Q: The target is ComE operon protein 2 from Lactobacillaceae: MKDERIGWPAYFMMQAAMLASRSTCTRLHVGAVVVKDGRIIASGYNGSVTGTPHCTEVGDLLVDGHCIRAVHAEQNALMQLAKMGIAAEGAEIYVTDFPCVHCTKFLLQAGIKKINYLRNYNNDKFAMSLIEAKNVALQQVPLTQADVQLVDFEKYVMEEN

The starting minibinder is: GEYDAEEIKEVIRELAELIEEAESLNKSEKARNATVLANLEKAIEADSDNAFSYSFNLREMIRESEEEEIRELARIVLDYLREKHADIYELVR

This is the structural model for those sequences.
Amino acid sequence: MKDERIGWPAYFMMQAAMLASRSTCTRLHVGAVVVKDGRIIASGYNGSVTGTPHCTEVGDLLVDGHCIRAVHAEQNALMQLAKMGIAAEGAEIYVTDFPCVHCTKFLLQAGIKKINYLRNYNNDKFAMSLIEAKNVALQQVPLTQADVQLVDFEKYVMEEN
Amino acid sequence: GEYDAEEIKEVIRELAELIEEAESLNKSEKARNATVLANLEKAIEADSDNAFSYSFNLREMIRESEEEEIRELARIVLDYLREKHADIYELVR
């Protein structure tokens, strides 16, 4: 018989999706976790630089249709590793949306060996060509009803008084 | 190439059926792969460049599957995507 536990890809992607719920961006909520040796070693969601106003507080700051206020989930996760002195080399990332070309370049230069994403997001041709050229793995990892059913969050919900 | 978009969607559907029946995959793995293939079918129908992203999933299926028929159909779909999106390879030359 097959294992009835939530699989590791769905587990890590669900962690990324939960982080997206913390995003302070008005446009897109993105979450990411960096995994090495079966362990989450960093995480992030898109939001303003720590200690500065969020887009939800002061509005978007758009240049050529792109918000420059928010730091991307992938970037925040990589910077967490940098602050902690932990190498990303050989790690995987799980991110809720296909990484933009800039985040893709950073992930590749940091030594990420596998990019797992949930949603397509104008998957950039140059980003895909760089991933191909670097022989880095890339997979869509959708979350399914079967995955949601395995977690059983209702079990942990406490009744309100 | 050898397959048009309608023909390749039929190959994708057959691949999904083989995955559903595969004894080497658990229920969650089957559901995930079925969703990926449905998303690929939609991307092909939309003539979206996003479709190429699924070539990476197909390569993994070919590398890891114990089922020869799965590998054969996945390779057909992979070759279609590579031919359809050949311009991607030129961007890093």

A: All structures and binding outcomes here are computed predictions rather than measurements.

Q: Round one is Asn39→Thr + Ile88→Tyr. The binder's Asn39 hydrogen-bonds to target Gln140, and its Ile88 rests against target Lys125, Met128 and Ser129. What happens?

A: Predicted affinity is far lower, and the variant cannot be placed reliably on the target. Threonine may be too short for the hydrogen bond, or tyrosine too bulky for its slot. The starting design remains the template, the best so far, on which each round builds.

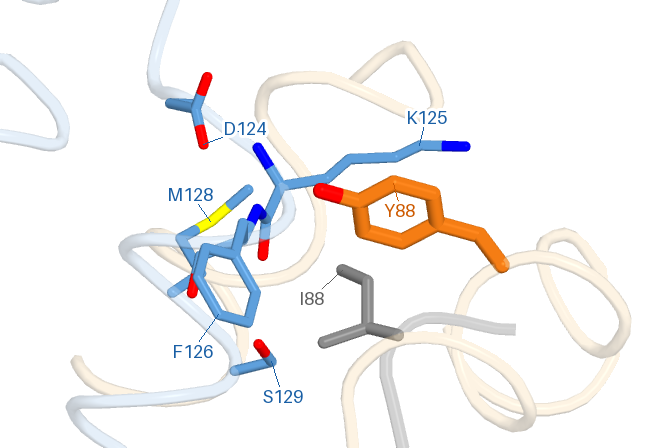
Ile88→Tyr, overlaid on the earlier pose near target Lys125, Met128 and Ser129, with the old side chain gray, the new one orange and target residues blue. Throughout, dashed lines are the polar contacts of just the one model drawn; a bond that most other predictions lack is treated as absent in the text.

Q: What about Phe52→Ile? That ring, in the binder's third helix, lies against target Met128.

A: It ranks lower and is dropped. Isoleucine only grazes the methionine, so reach and a broad aromatic face probably matter here.

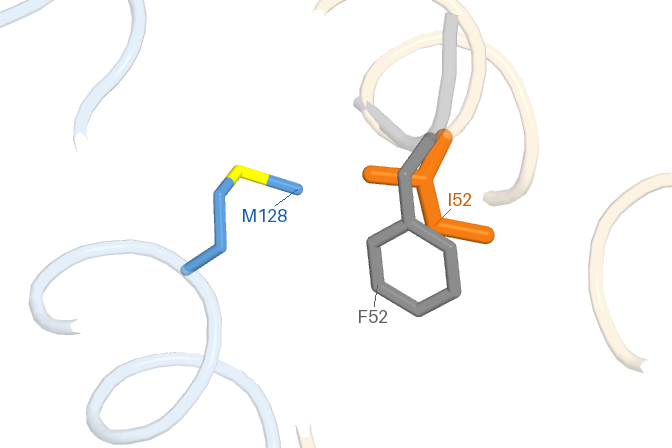
Phe52→Ile beside target Met128.

Q: Next is Ser53→Trp + Leu91→Phe. The serine hydrogen-bonds to target Asn123, and the leucine contacts target Lys125, Phe126 and Ser129.

A: The pair ranks far lower, with no dependable binding mode. Both side chains grow, so crowding is plausible, especially where tryptophan replaces a small polar residue. The template stands.

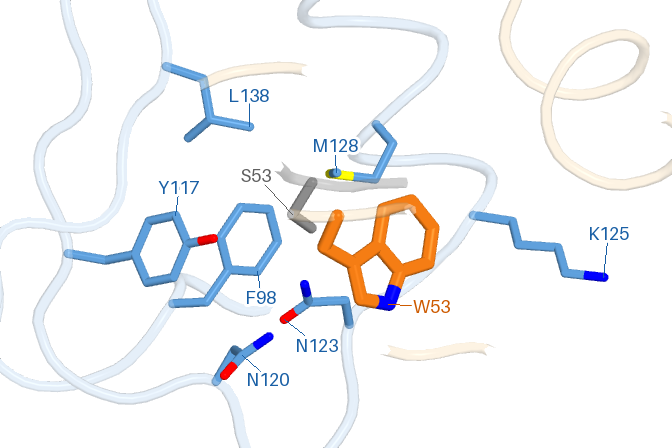
Ser53→Trp among target Tyr117, Asn123, Met128 and Leu138.

Q: Glu23, in a binder loop, has a backbone hydrogen bond to target Lys2. What does Glu23→Ser do?

A: Predicted affinity is about the same, and the template keeps glutamate. Serine makes no lasting contact with the target, which suggests that bond contributes little.

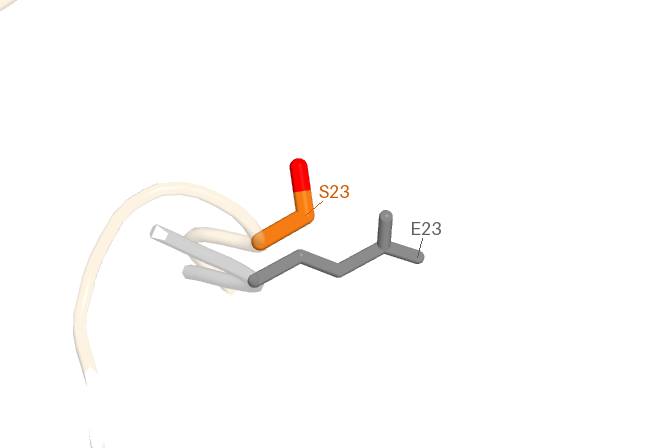
Glu23→Ser, with no target residue near enough to be drawn.

Q: And Thr35→Glu + Asn39→Gly, in the second helix? Thr35 leans on target Pro142, while Asn39 bonds to target Gln140.

A: This ranks lower and is set aside. Glutamate still meets Pro142 and binder Val92 picks up target Phe126, but glycine loses hold of Gln140. The missing bond, glycine's tendency to loosen helices, or a charge beside proline could each be responsible.

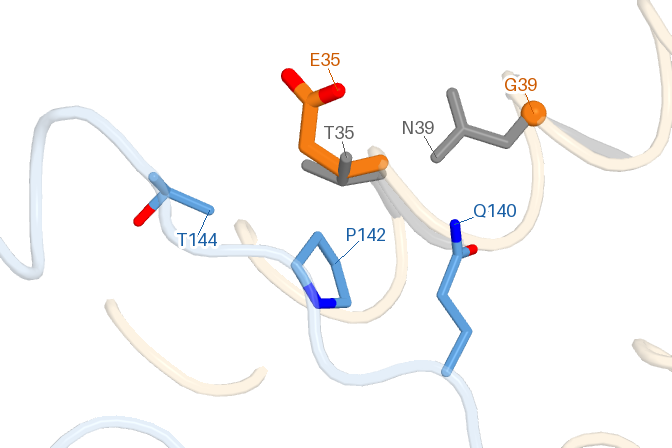
Thr35→Glu + Asn39→Gly near target Gln140, Pro142 and Thr144.

Q: Round six is Ser28→Ala + Glu60→Lys. Ser28 hydrogen-bonds to target Asp147, and Glu60 just brushes target Gln139.

A: Predicted affinity is higher, and both mutations enter the template. Ala28 gives up its bond and only skims target Glu4, while Lys60 settles against Gln139. The binder's Asn57 and the backbone of its Phe56 gain hydrogen bonds to Gln139, and its Val92 reaches target Phe126. A closer fit along that target strand may explain the gain, though neither mutation is tested alone.

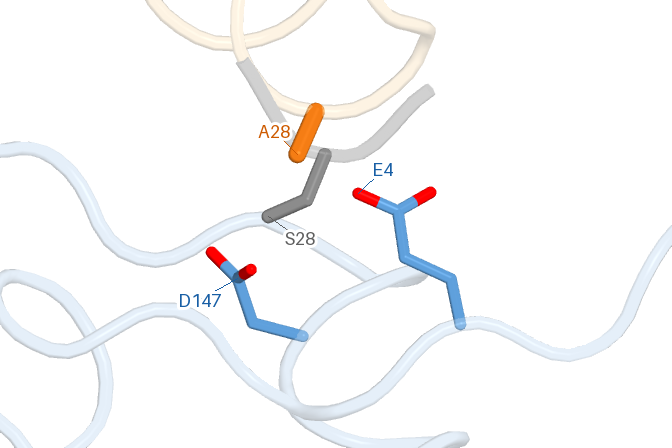
Ser28→Ala with target Glu4 and Asp147.

Q: How does Ser53→Ile + Asn57→Tyr fare? Ser53 bonds to target Asn123. Asn57 lies against target Gln139, hydrogen-bonding to it and to the backbone of target Gln140.

A: It ranks far lower and is discarded, its position on the target uncertain. Isoleucine cannot replace serine's hydrogen bond, and tyrosine probably cannot reproduce the close bonding of asparagine's compact amide.

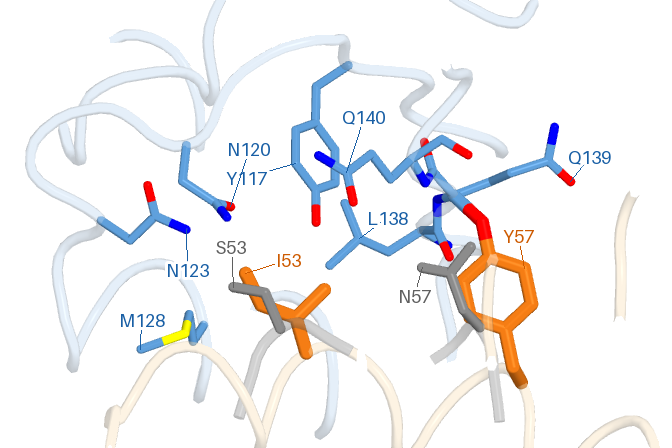
Thr-free caption

Q: Now Thr35→Ile + Phe56→Leu. Thr35 touches target Pro142. Phe56 nestles against target Ile131, Glu132 and Leu138, and its backbone bonds to target Gln139.

A: Predicted affinity is much lower, so the template stays. Ile35 keeps Pro142, but Leu56 contacts only target Ala137 and Leu138. Hydrogen bonds from binder Tyr54 to target Gln140 and from binder Asn57 to Gln139 also vanish. Leucine may underfill the ring's place and shift the helix, although Ile35 could contribute.

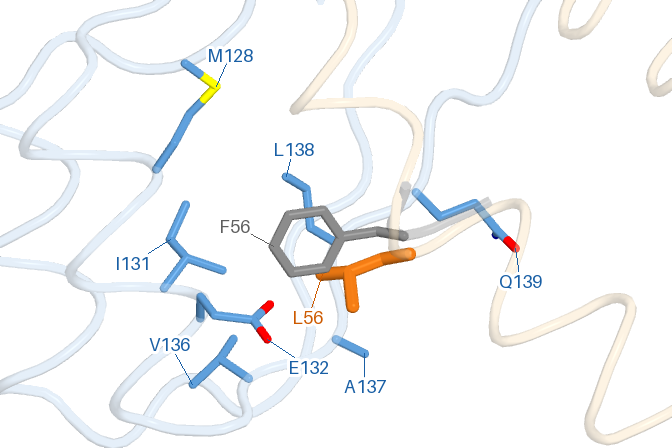
Phe56→Leu near target Ile131, Glu132, Ala137 and Leu138.

Q: What comes of Leu18→Ala + Tyr89→Arg? Leu18, in the first helix, has no regular target contact. Tyr89, in the fourth, rests on target Glu132.

A: The variant ranks higher and becomes the template. Ala18 stays out of contact, while Arg89 and the binder's existing Arg82 both form salt bridges with Glu132. Binder Val92 gains a backbone bond to target Ser129 but leaves target Phe126, and the Gln139 bonds from round six are gone. Positive charge around an acidic residue is the likely benefit, though an indirect effect of Ala18 cannot be excluded.

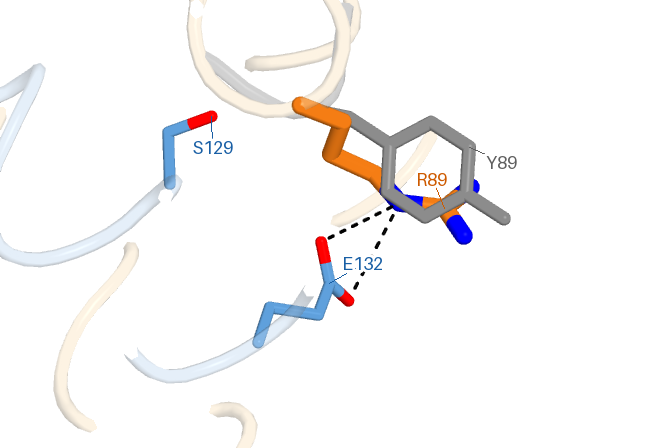
Tyr89→Arg with target Ser129 and Glu132.

Q: Binder Asn50 sits against target Asn120 and Asn123, and hydrogen-bonds to the latter's backbone. What about Asn50→Ser?

A: The ranking is essentially unchanged, as is the template. Serine retains only the contact with Asn123, so the hydrogen bond appears dispensable.

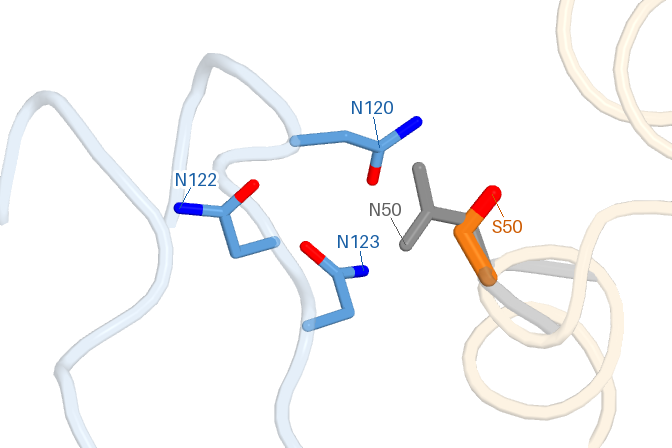
Asn50→Ser beside target Asn120, Asn122 and Asn123.

Q: Round eleven is Thr35→Asn alone, at the binder's contact with target Pro142.

A: Predicted affinity is lower, and threonine stays. Asparagine still touches Pro142, but binder Arg32 loses a salt bridge that it makes with target Asp147 in the template, and picks up target Pro9. Position 35 may therefore help set how this helix sits.

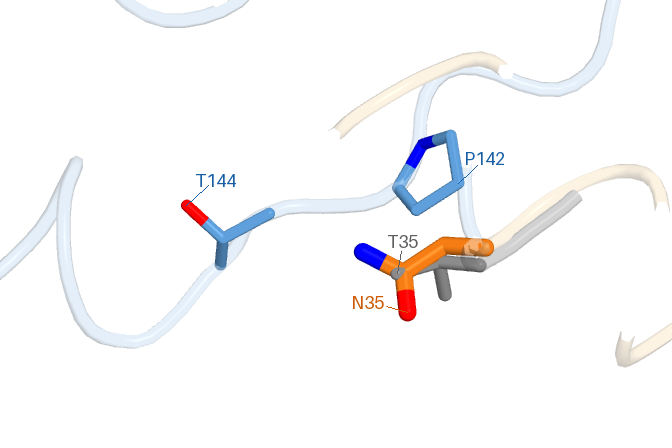
Thr35→Asn near target Pro142 and Thr144.

Q: And Ser53→Gly + Lys60→Arg? The serine bonds to target Asn123, and the lysine lies along target Gln139.

A: That ranks far lower and is not kept. Glycine loses the bond and makes only glancing contact with target Met128 and Leu138. Arg60 hydrogen-bonds to Gln139 but comes close to the positive charge of target Lys114, so repulsion may add to the cost. Ser53 replacements both larger and smaller have now fared poorly, always alongside another mutation.

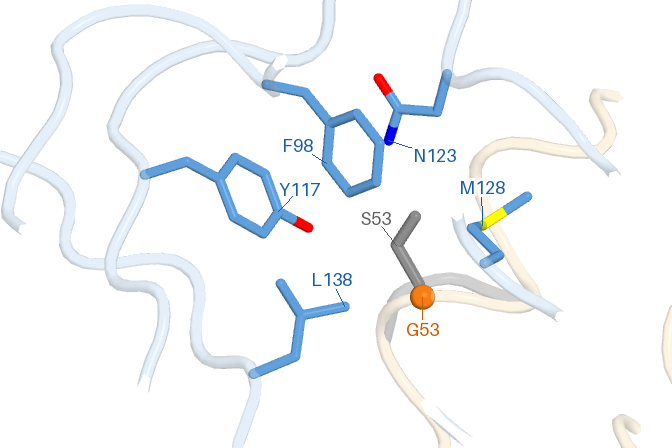
Ser53→Gly near target Asn123, Met128 and Leu138.

Q: Next comes Asp49→Ala + Leu91→Tyr. Asp49 rests against target Lys125 in a salt bridge, and Leu91 contacts target Lys125 and Phe126.

A: It ranks lower, leaving the template in place. Alanine scarcely reaches Lys125 or target Met128, while tyrosine keeps leucine's partners. Binder Ile88 gains contact with target Ser129, but the binder's Arg32, Lys60 and Val92 lose links to target Asp147, Gln139 and Ser129, respectively. The missing charge pair at Lys125 is a plausible cause, as is displacement by the larger ring.

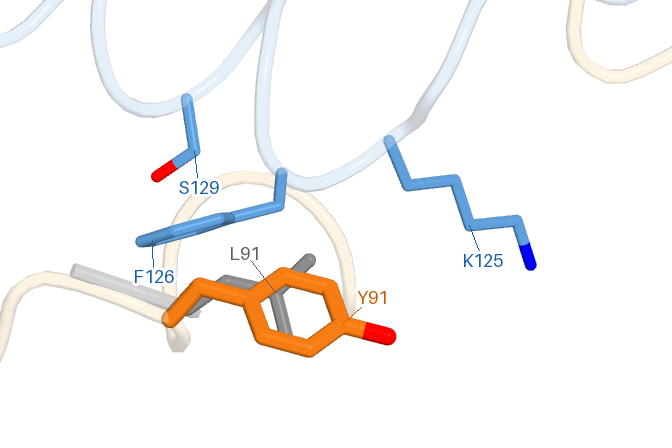
Leu91→Tyr against target Lys125, Phe126 and Ser129.

Q: What of Glu23→Asp + Arg32→Tyr? Glu23 has no persistent contact in this template. Arg32 lies on target Pro142, bonds to its backbone and forms a salt bridge with target Asp147.

A: Predicted affinity is lower, and neither is adopted. Asp23 stays clear of the target. Tyr32 rests on target Val141 and Pro142 without either polar link. Since position 23 tolerated serine, losing arginine is the likelier cause.

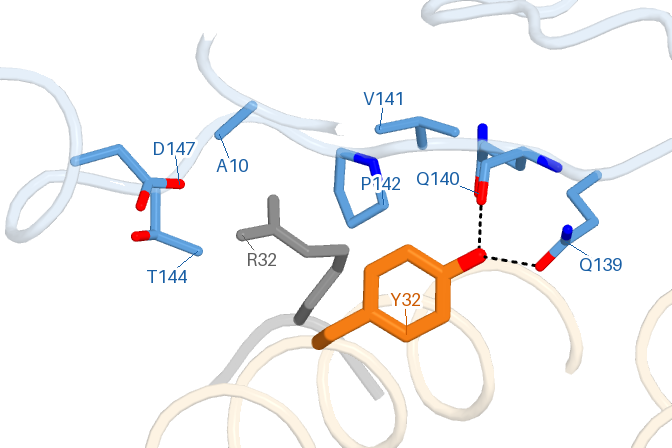
Arg32→Tyr near target Val141, Pro142 and Asp147.

Q: Round fifteen is Thr35→Asn + Phe56→Met. Thr35 meets target Pro142, and Phe56 meets target Ile131, Glu132 and Leu138.

A: The pair ranks far lower, yields no trustworthy placement and is dropped. Asn35 alone cost less, so methionine appears to add to the loss. Like leucine, it is hydrophobic but lacks the broad, rigid ring this patch seems to favor.

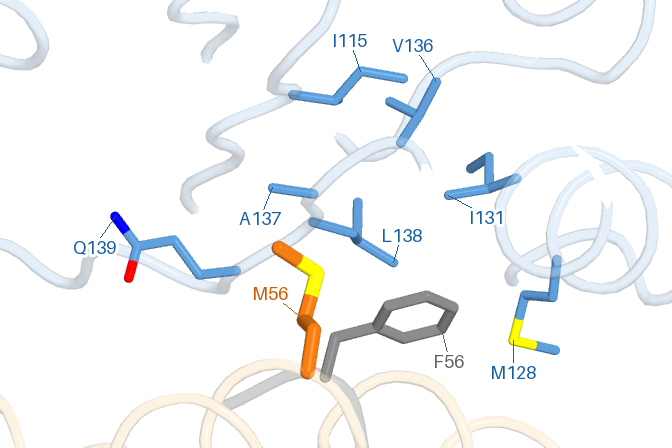
Phe56→Met, overlaid on the earlier pose, among target Met128, Ile131 and Leu138.

Q: How about Arg82→Gln + Ile88→Leu? Arg82 pairs with target Glu132. Ile88 contacts target Lys125 and Met128, with a backbone bond to target Ser129.

A: Predicted affinity is far lower, so both original residues remain. Neutral glutamine loses the salt bridge. Leucine keeps Lys125 and the backbone bond but leaves Met128, and binder Val92 loses its bond to Ser129. Lost charge and altered branching may together unseat the fourth helix.

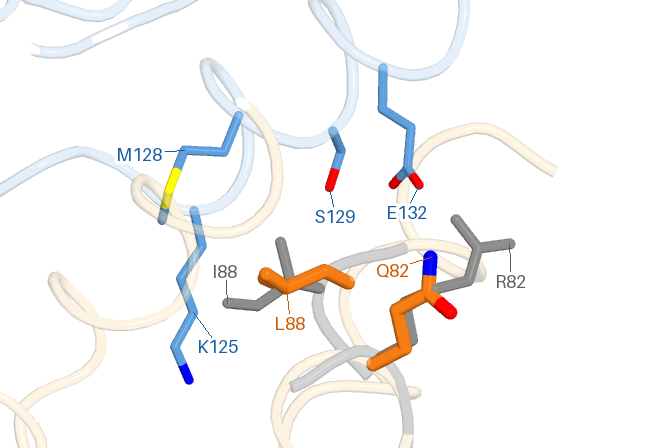
Ile88→Leu + Arg82→Gln with target Lys125, Met128, Ser129 and Glu132.

Q: What does Asn50→Ile do? The asparagine touches target Asn120 and Asn123 and bonds to the Asn123 backbone.

A: It ranks higher and joins the template. Isoleucine lies against both asparagines without the hydrogen bond. Serine already suggested that bond was expendable, and a larger nonpolar side chain probably covers this loop better, with less cost in shedding water.

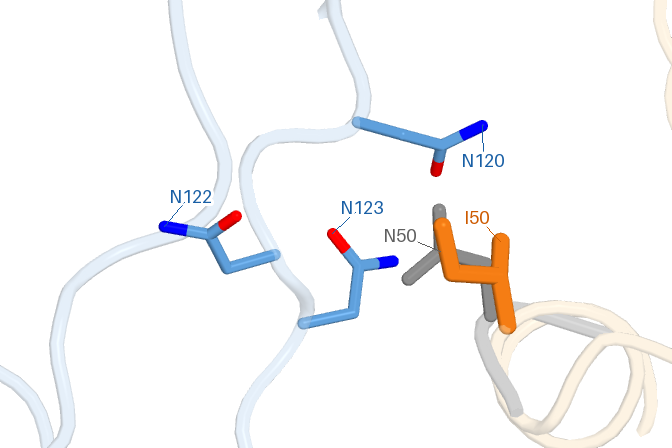
Asn50→Ile beside target Asn120, Asn122 and Asn123.

Q: And Leu25→Val + Arg32→Thr? Leu25, in a binder loop, hardly reaches target Lys2. Arg32 holds target Pro142 and Asp147.

A: This ranks far lower and is not retained. No convincing complex emerges. Threonine lacks arginine's length and charge, which fits the loss seen with tyrosine, but valine might also disturb the loop.

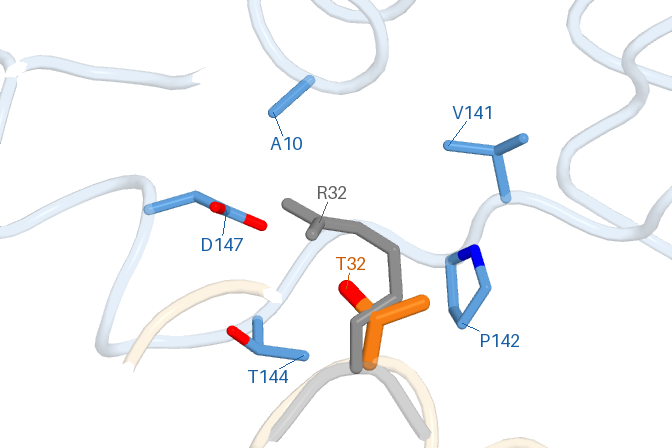
Arg32→Thr, overlaid on the earlier pose, near target Pro142, Thr144 and Asp147.

Q: Which design is best overall?

A: The one carrying Leu18→Ala + Ser28→Ala + Asn50→Ile + Glu60→Lys + Tyr89→Arg. Its predicted affinity is far higher than the starting design's, and its interface is modelled with confidence.

Its sequence is: GEYDAEEIKEVIRELAEAIEEAESLNKAEKARNATVLANLEKAIEADSDIAFSYSFNLRKMIRESEEEEIRELARIVLDYLREKHADIRELVR

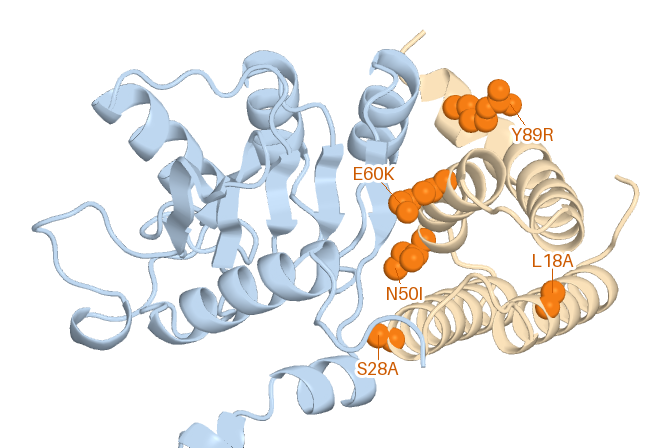
The final complex, with the target pale blue, the binder pale orange and side chains that differ from the start as orange spheres.

Q: What does this target want from a binder?

A: The predictions favor a third helix with phenylalanine at 52 against target Met128 and at 56 against target Ile131 and Leu138, plus isoleucine at 50 over target Asn120 and Asn123. Around these, they favor keeping the binder's polar links: Ser53 to target Asn123, Asn57 along the target strand, and Asn39 and Tyr54 to target Gln140. The binder's Lys60 suits target Gln139, its Thr35 suits target Pro142, and its Ile88 and Leu91 fit the target helix around Lys125.

They also favor complementary charges: binder Arg59, Arg82 and Arg89 around target Glu132, binder Asp49 at target Lys125, and binder Arg32 at target Asp147.

They disfavor removing those charges, replacing either phenylalanine with a nonaromatic residue, resizing Ser53, and putting rings at 57, 88 or 91. The evidence is clearest at binder positions 35, 50 and 52, where single mutations shift the ranking. The rest is inferred from paired mutations or modelled contacts.